The binder covers a patch of β-strands on a DUF306 domain-containing protein from Cellulomonas, along with adjoining loop residues and one point on a helix. The binder itself is a 94-residue miniprotein. All structures and outcomes described here are computed predictions, plausible but untested by experiment.

Target sequence, which may be one domain of the protein: MRRLAGSTWRFDDVDGVPVAPVPDRARPELTFEDDGQVYGTGGINRFRSTYTLDGDRLTFGPLATTQMAGIPDHEARERAVLELLGGAPTIRVDGDVLVLVDAAGHASRLTRVRAEPVS

Starting binder: GKKFKYRSRLKLFKNKQGKDMADIIIELYPEGSPPGEPPPEVIVVRGTRKEAEEIKKELEKWLKKQKKKGVPLDAIEYLLDDEIMKLIEELENQ

Predicted complex (target, then binder):
């Protein structure tokens, strides 16, 4: 399934909790590559993995992350993002909106990011 | 550049569904530095226990080879990311 390949998404909320205004570098983000790799950030640390999409179920392989500290609220949000990814959520894609739904039915909403060429 | 040292270990845990999981915790140090100064670069790889055990085994073989080759610390930091992803992808293709 190629619905996610070649796309970048920023979290608007995580588990129903809005991502407060933060600099873009601190906003959790996912980029799905054409080759089945995925990378992003939970707001503090960068991570990489593989992904598969079976119907609407999104599964990640082993997840490699850096291990930097942040303020407690940012650490809690990052933990929530990584836990969501590890729980094989289901997805819904509608234009520029991606919704991930965990096993408990909690939604996290992301908005597509359009990369602008610098050169 | 500076030579590197490393440590790796497994931290076992169960996830919310009771599945056996592990973190591979990889610490990179500059050789000859005081303990903990600077703090090590830390990379964590999380997977099922079986995935993590296999990845750690292969990763330690690779790290020993790079150390024997004299690969400097600043190079190993970039090469390690790529090797981890290679191992993850190899696992996915089995």
């Amino acid at each position: 399934m190629r619905r996610l390949a070649g796309s970048t998404w920023r979290f608007d909320d995580v588990d129903g909790v809005p991502v407060a205004p933060v600099p873009d570098r601190a906003r959790p983000e996912l980029t799905f590559e054409d080759d089945g790799q995925v990378y992003g950030t939970g707001g503090i640390n960068r991570f990489r993995s593989t992904y598969t999409l079976d119907g609407d179920r999104l599964t990640f392989g082993p997840l490699a992350t850096t291990q930097m500290a942040g303020i407690p609220d940012h650490e809690a949000r990052e933990r929530a993002v990584l836990e969501l990814l590890g729980g094989a959520p289901t997805i819904r894609v509608d234009g520029d909106v991606l919704v991930l739904v965990d096993a408990a039915g909690h939604a996290s909403r992301l908005t597509r990011v359009r990369a602008e060429p610098v050169s | 550049g500076k030579k590197f040292k490393y440590r790796s270990r497994l931290k076992l845990f169960k996830n919310k569904q009771g599945k056996d999981m592990a973190d591979i915790i990889i610490e990179l140090y500059p050789e000859g530095s005081p303990p903990g100064e600077p703090p090590p670069e830390v990379i964590v790889v999380r997977g099922t226990r079986k995935e993590a055990e296999e990845i750690k085994k292969e990763l330690e073989k690779w790290l020993k080879k790079q150390k024997k080759k004299g690969v400097p610390l600043d190079a190993i930091e970039y090469l390690l990311d790529d090797e981890i992803m290679k191992l993850i992808e190899e696992l996915e293709n089995q």

The binder's third strand pairs with the target through backbone hydrogen bonds, from V42, V44 and R46 to target Q67, T65 and L63 respectively. Its first helix lays E51 and I55 against target P62, and its second helix covers target Q37, R48, S49 and T50. Each variant makes one replacement in the best design so far, which is initially the starting binder, and only improvements are carried forward.

## Variant 1: M85->L

The M85->L mutant is expected to bind the target less avidly than the starting design. From the binder's second helix, M85 reaches target Q37, R48 and S49. Leucine keeps only the contact with Q37, and binder E89 also loses its packing against that residue. Both side chains are hydrophobic, so the difference probably lies in the reach and flexibility of the unbranched methionine.

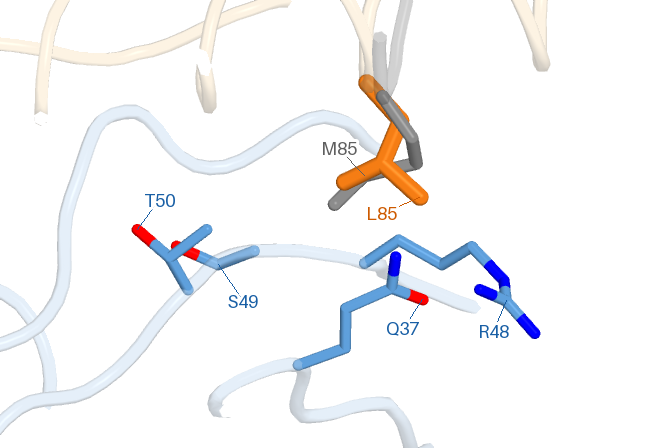
M85->L beside target Q37, R48, S49 and T50, with the old side chain in gray, the new one in orange and target residues in blue. These views use one predicted model apiece and draw its polar contacts as dashes; the discussion ignores those that don't recur across predictions.

## Variant 2: V44->N

With V44->N, predicted binding is unchanged. Like valine, asparagine in this third-strand position forms the backbone hydrogen bond with target T65 and rests against target Q67. A main-chain bond can survive a change in side-chain polarity, which may explain the tolerance. V44 stays.

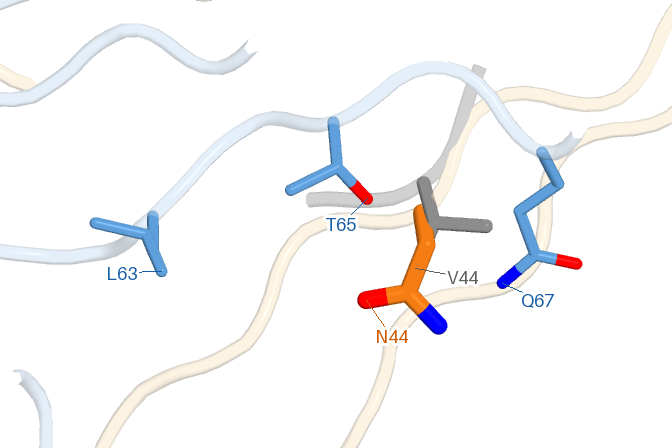
V44->N with target L63, T65 and Q67.

## Variant 3: K16->Y

The K16->Y variant is predicted to bind about as well as the starting design. K16, in a binder loop, lies against target E83 and forms a salt bridge with it, whereas tyrosine only grazes target E83 and G87. The ion pair seems to contribute little, as is common where water competes for both charges.

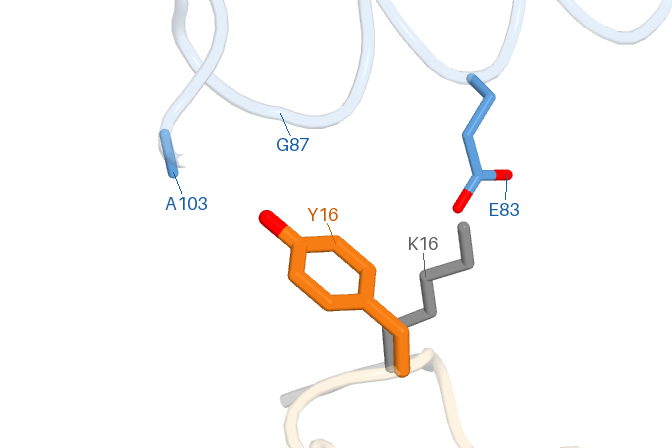
K16->Y with target E83, G87 and A103.

## Variant 4: V44->F

The modelled interface after V44->F is less stable. Phenylalanine preserves both the backbone bond to target T65 and the contact with target Q67, and binder K16 even gains a salt bridge to target D15. These contacts do not explain the decline. Since asparagine is tolerated here, the bulk of the ring is one possible cause.

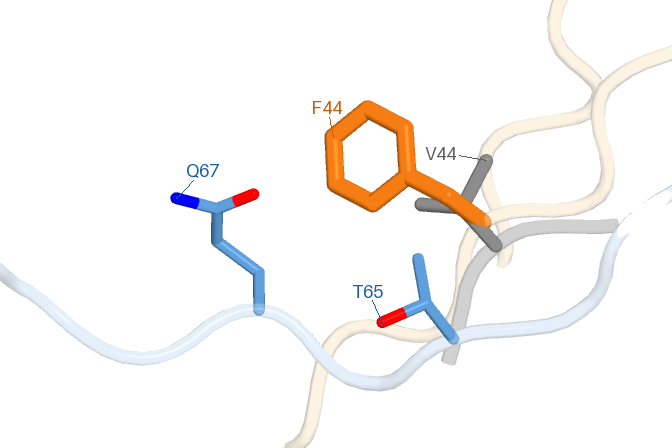
V44->F with target T65 and Q67.

## Variant 5: V45->F

The V45->F mutant is expected to bind far less avidly than the starting design. V45 sits within the binder's pairing strand, against target A64. With phenylalanine there, the binder can no longer be placed reliably on the target. A reasonable inference is that the ring is too large for a site where the two backbones run close together.

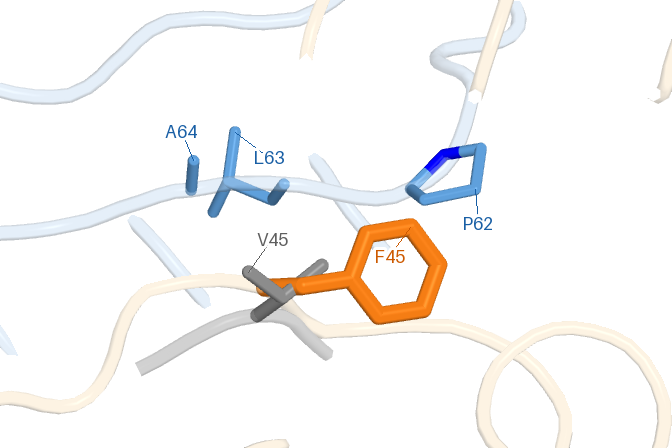
V45->F laid onto the earlier design's pose, with target P62, L63 and A64.

## Variant 6: R46->Q

With R46->Q, predicted binding deteriorates. Arginine and glutamine make the same backbone hydrogen bond from the third strand to target L63, so the contacts leave the loss unexplained. The arginine side chain may matter through longer-range electrostatics or by supporting the binder's own fold.

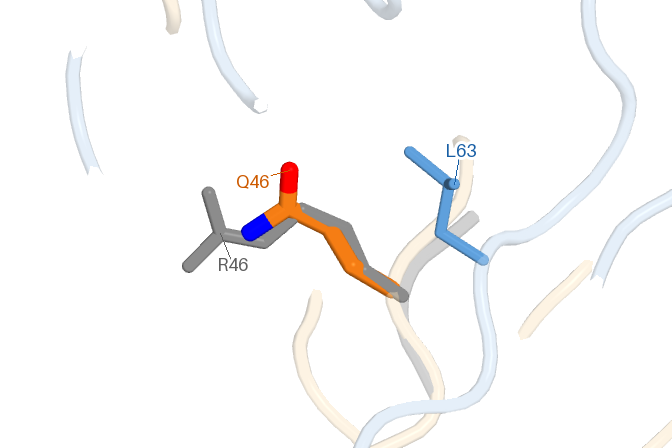
R46->Q with target L63.

## Variant 7: E92->K

The E92->K variant is predicted to bind the target better. E92, on the binder's second helix, rests against target T50. Lysine keeps that contact and adds a hydrogen bond to the backbone of target Y51. Its amino group can donate to a backbone carbonyl, which a carboxylate cannot, and this probably underlies the gain. K92 is carried forward.

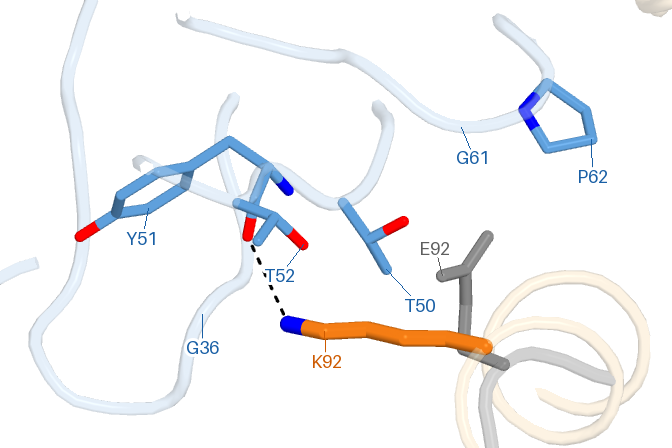
E92->K with target T50, Y51, T52 and their neighbors.

## Variant 8: D81->M

The modelled interface after D81->M is more stable. D81, also on the second helix, has no lasting contact with the target, while methionine lies against target R48 and A64. A flexible nonpolar chain suits both the methylene groups of arginine and the methyl of alanine, so the benefit likely comes from added packing. M81 joins K92 in the best design so far.

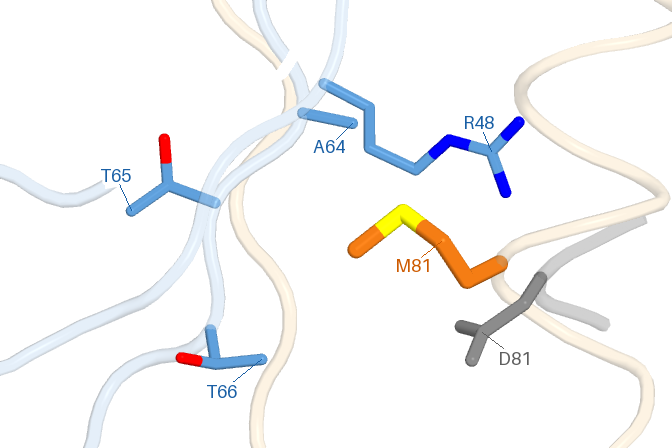
D81->M with target R48, A64, T65 and T66.

## Variant 9: R46->L

The R46->L mutant is expected to bind less avidly than the best design so far. The backbone bond to target L63 survives. Elsewhere, binder I43 gains a contact with target T66, and binder M85 loses one with target Q37. Glutamine also falls short without these shifts, which points to the loss of arginine as the shared cause.

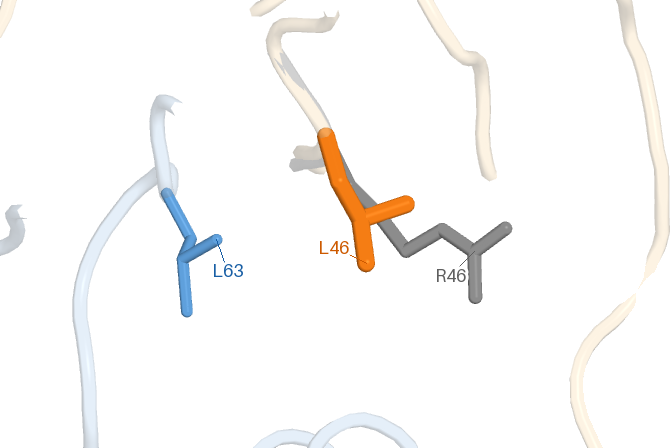
R46->L with target L63.

## Variant 10: Q17->I

With Q17->I, computed binding holds steady. The binder's loop residue Q17 only brushes target A103, and isoleucine finds no consistent partner. A hydrophobic side chain presumably offers little where it has no surface to cover.

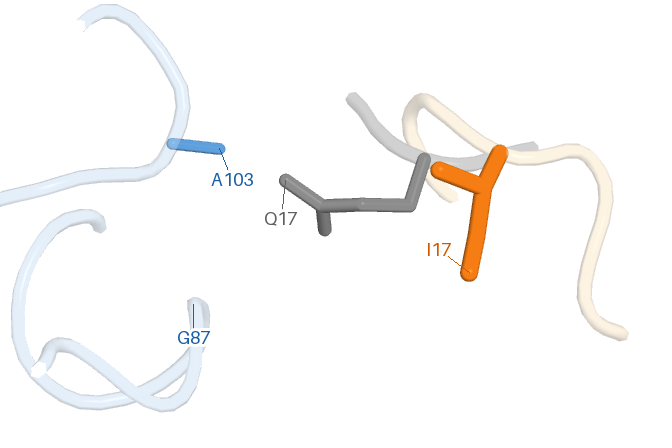
Q17->I with target G87 and A103.

## Variant 11: V42->N

The V42->N variant is predicted to bind about as well as the best design so far. Asparagine still lies against target Q67, but the backbone hydrogen bond that valine makes with it is gone. This end of the strand pairing can apparently loosen at little cost.

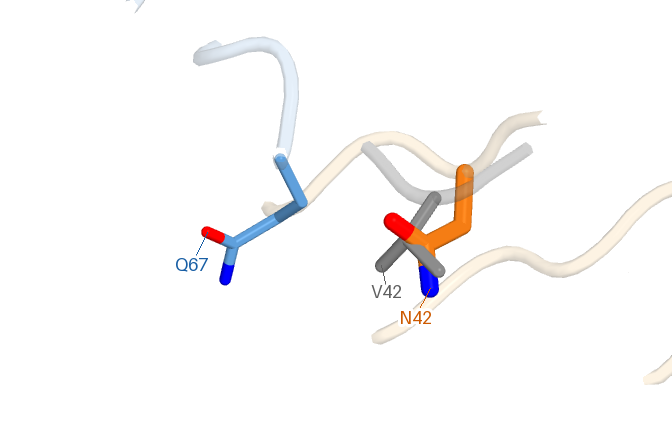
V42->N with target Q67.

## Variant 12: E27->K

The modelled interface after E27->K is as stable as before. Position 27 lies on the binder's second strand, where neither side chain engages the target. The charge reversal is probably too remote to matter.

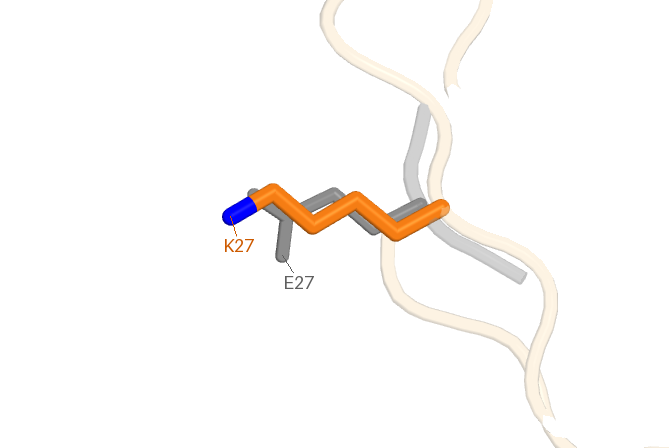
E27->K, with no target residue near enough to be drawn.

## Variant 13: D82->Y

The D82->Y mutant is expected to bind much as the best design so far does. D82, on the second helix, forms a salt bridge with target R48. Tyrosine makes no persistent contact, although binder I43 now meets target T66. Either the salt bridge is worth little or the new contact offsets its loss. D82 stays.

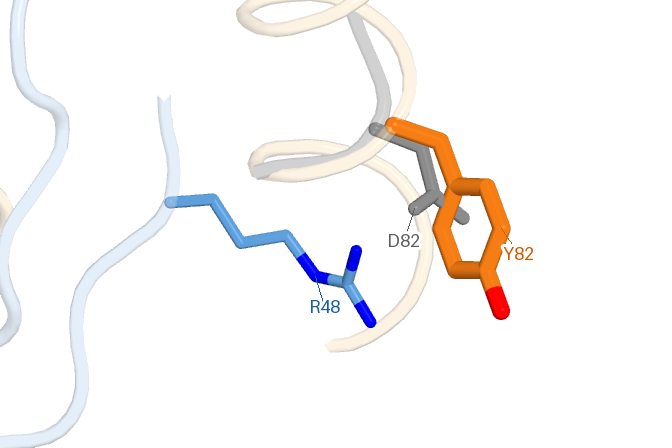
D82->Y with target R48.

## Variant 14: R46->E

With R46->E, predicted binding deteriorates. The backbone bond to target L63 is again intact, and the contacts offer no explanation. Neutral polar, hydrophobic and acidic replacements all rank below arginine, suggesting a role for its positive charge or its length.

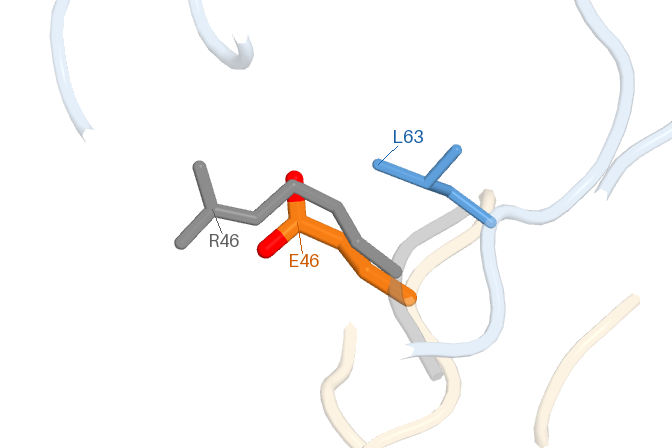
R46->E with target L63.

## Variant 15: E89->V

The E89->V variant is predicted to bind the target better. On the second helix, E89 both touches target Q37 and hydrogen-bonds to it. Valine keeps the packing without the bond, and binder K16 regains close contact with target E83. In the starting complex E89 lies near target D35, so removing its negative charge may ease repulsion, or spare the cost of stripping water from a carboxylate. V89 is carried forward with M81 and K92.

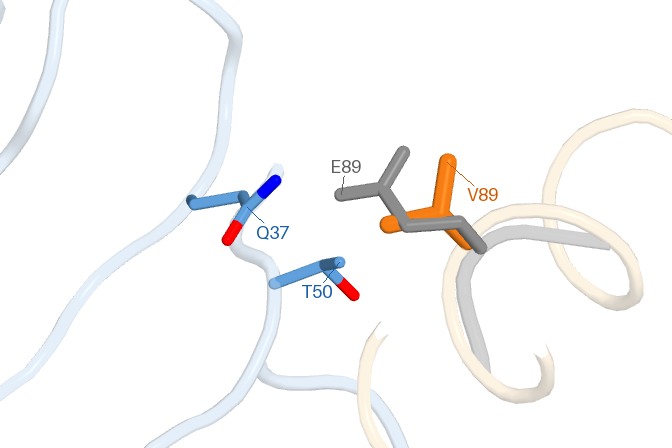
E89->V with target Q37 and T50.

## Variant 16: K16->N

The modelled interface after K16->N is about as stable as before. The shorter asparagine gives up both the packing and the salt bridge with target E83. Together with the tyrosine result, this suggests that the loop contact is dispensable. K16 stays.

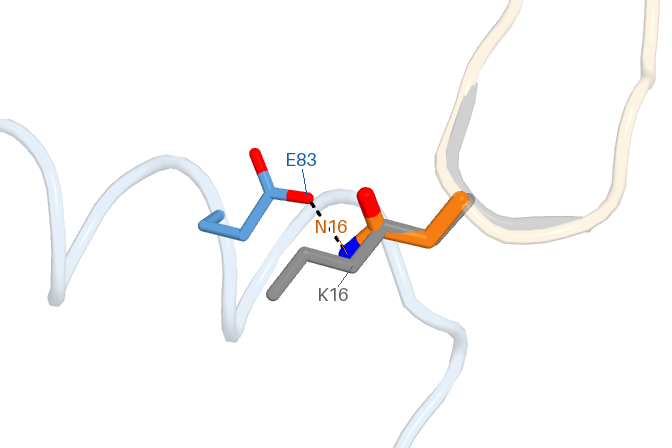
K16->N with target E83.

## Variant 17: V45->F

The V45->F mutant, now made in the design carrying M81, V89 and K92, is again expected to bind far less avidly. Phenylalanine meets target P62 in place of valine's partner A64, while binder E51 and I55 lose their hold on P62 and binder K16 its packing against target E83. New contacts from binder I43 to target T66 and binder I84 to target A64 do not compensate. The ring appears too large for valine's place and may displace the first helix from the proline.

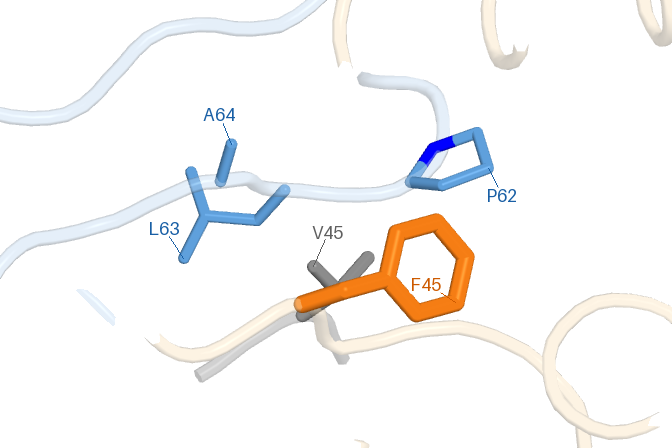
V45->F with target P62, L63 and A64.

## The best design

The highest-ranked design is variant 15, which carries D81->M + E89->V + E92->K, all on the second helix. It is predicted to bind far better than the starting design, and its interface is modelled with confidence.

Final sequence: GKKFKYRSRLKLFKNKQGKDMADIIIELYPEGSPPGEPPPEVIVVRGTRKEAEEIKKELEKWLKKQKKKGVPLDAIEYLLMDEIMKLIVELKNQ

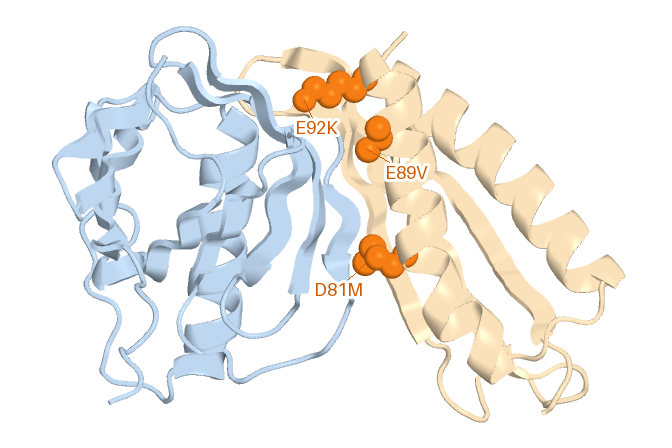
The whole final complex, with the target in pale blue, the binder in pale orange and the side chains that differ from the start as orange spheres.

## What the target wants

The predictions favor a binder strand paired with the target backbone at L63 and T65, with more freedom at the Q67 end. On that strand they favor compact V45 against target A64, and arginine at 46, although the reason for the arginine is unclear. Binder positions 42 and 44 each accept valine or asparagine. Phenylalanine is best avoided at 44 and above all at 45. Binder E51, I55 and I88 surround target P62, but no variant tests them directly.

The predicted gains lie along the binder's second helix: methionine at 81 against target R48 and A64, valine at 89 against target Q37, and lysine at 92 to reach the backbone of target Y51. Acidic side chains fare worse at all three positions. At 85, methionine is preferred to leucine, probably because it spans target Q37, R48 and S49.

The salt bridges from binder K16 and D82 can each be lost with little predicted effect, and the replacements tried at 17 and 27 are neutral. Overall, the predictions favor an uncrowded strand pairing beside a helix whose side chains fit closely against the face of the target's strands.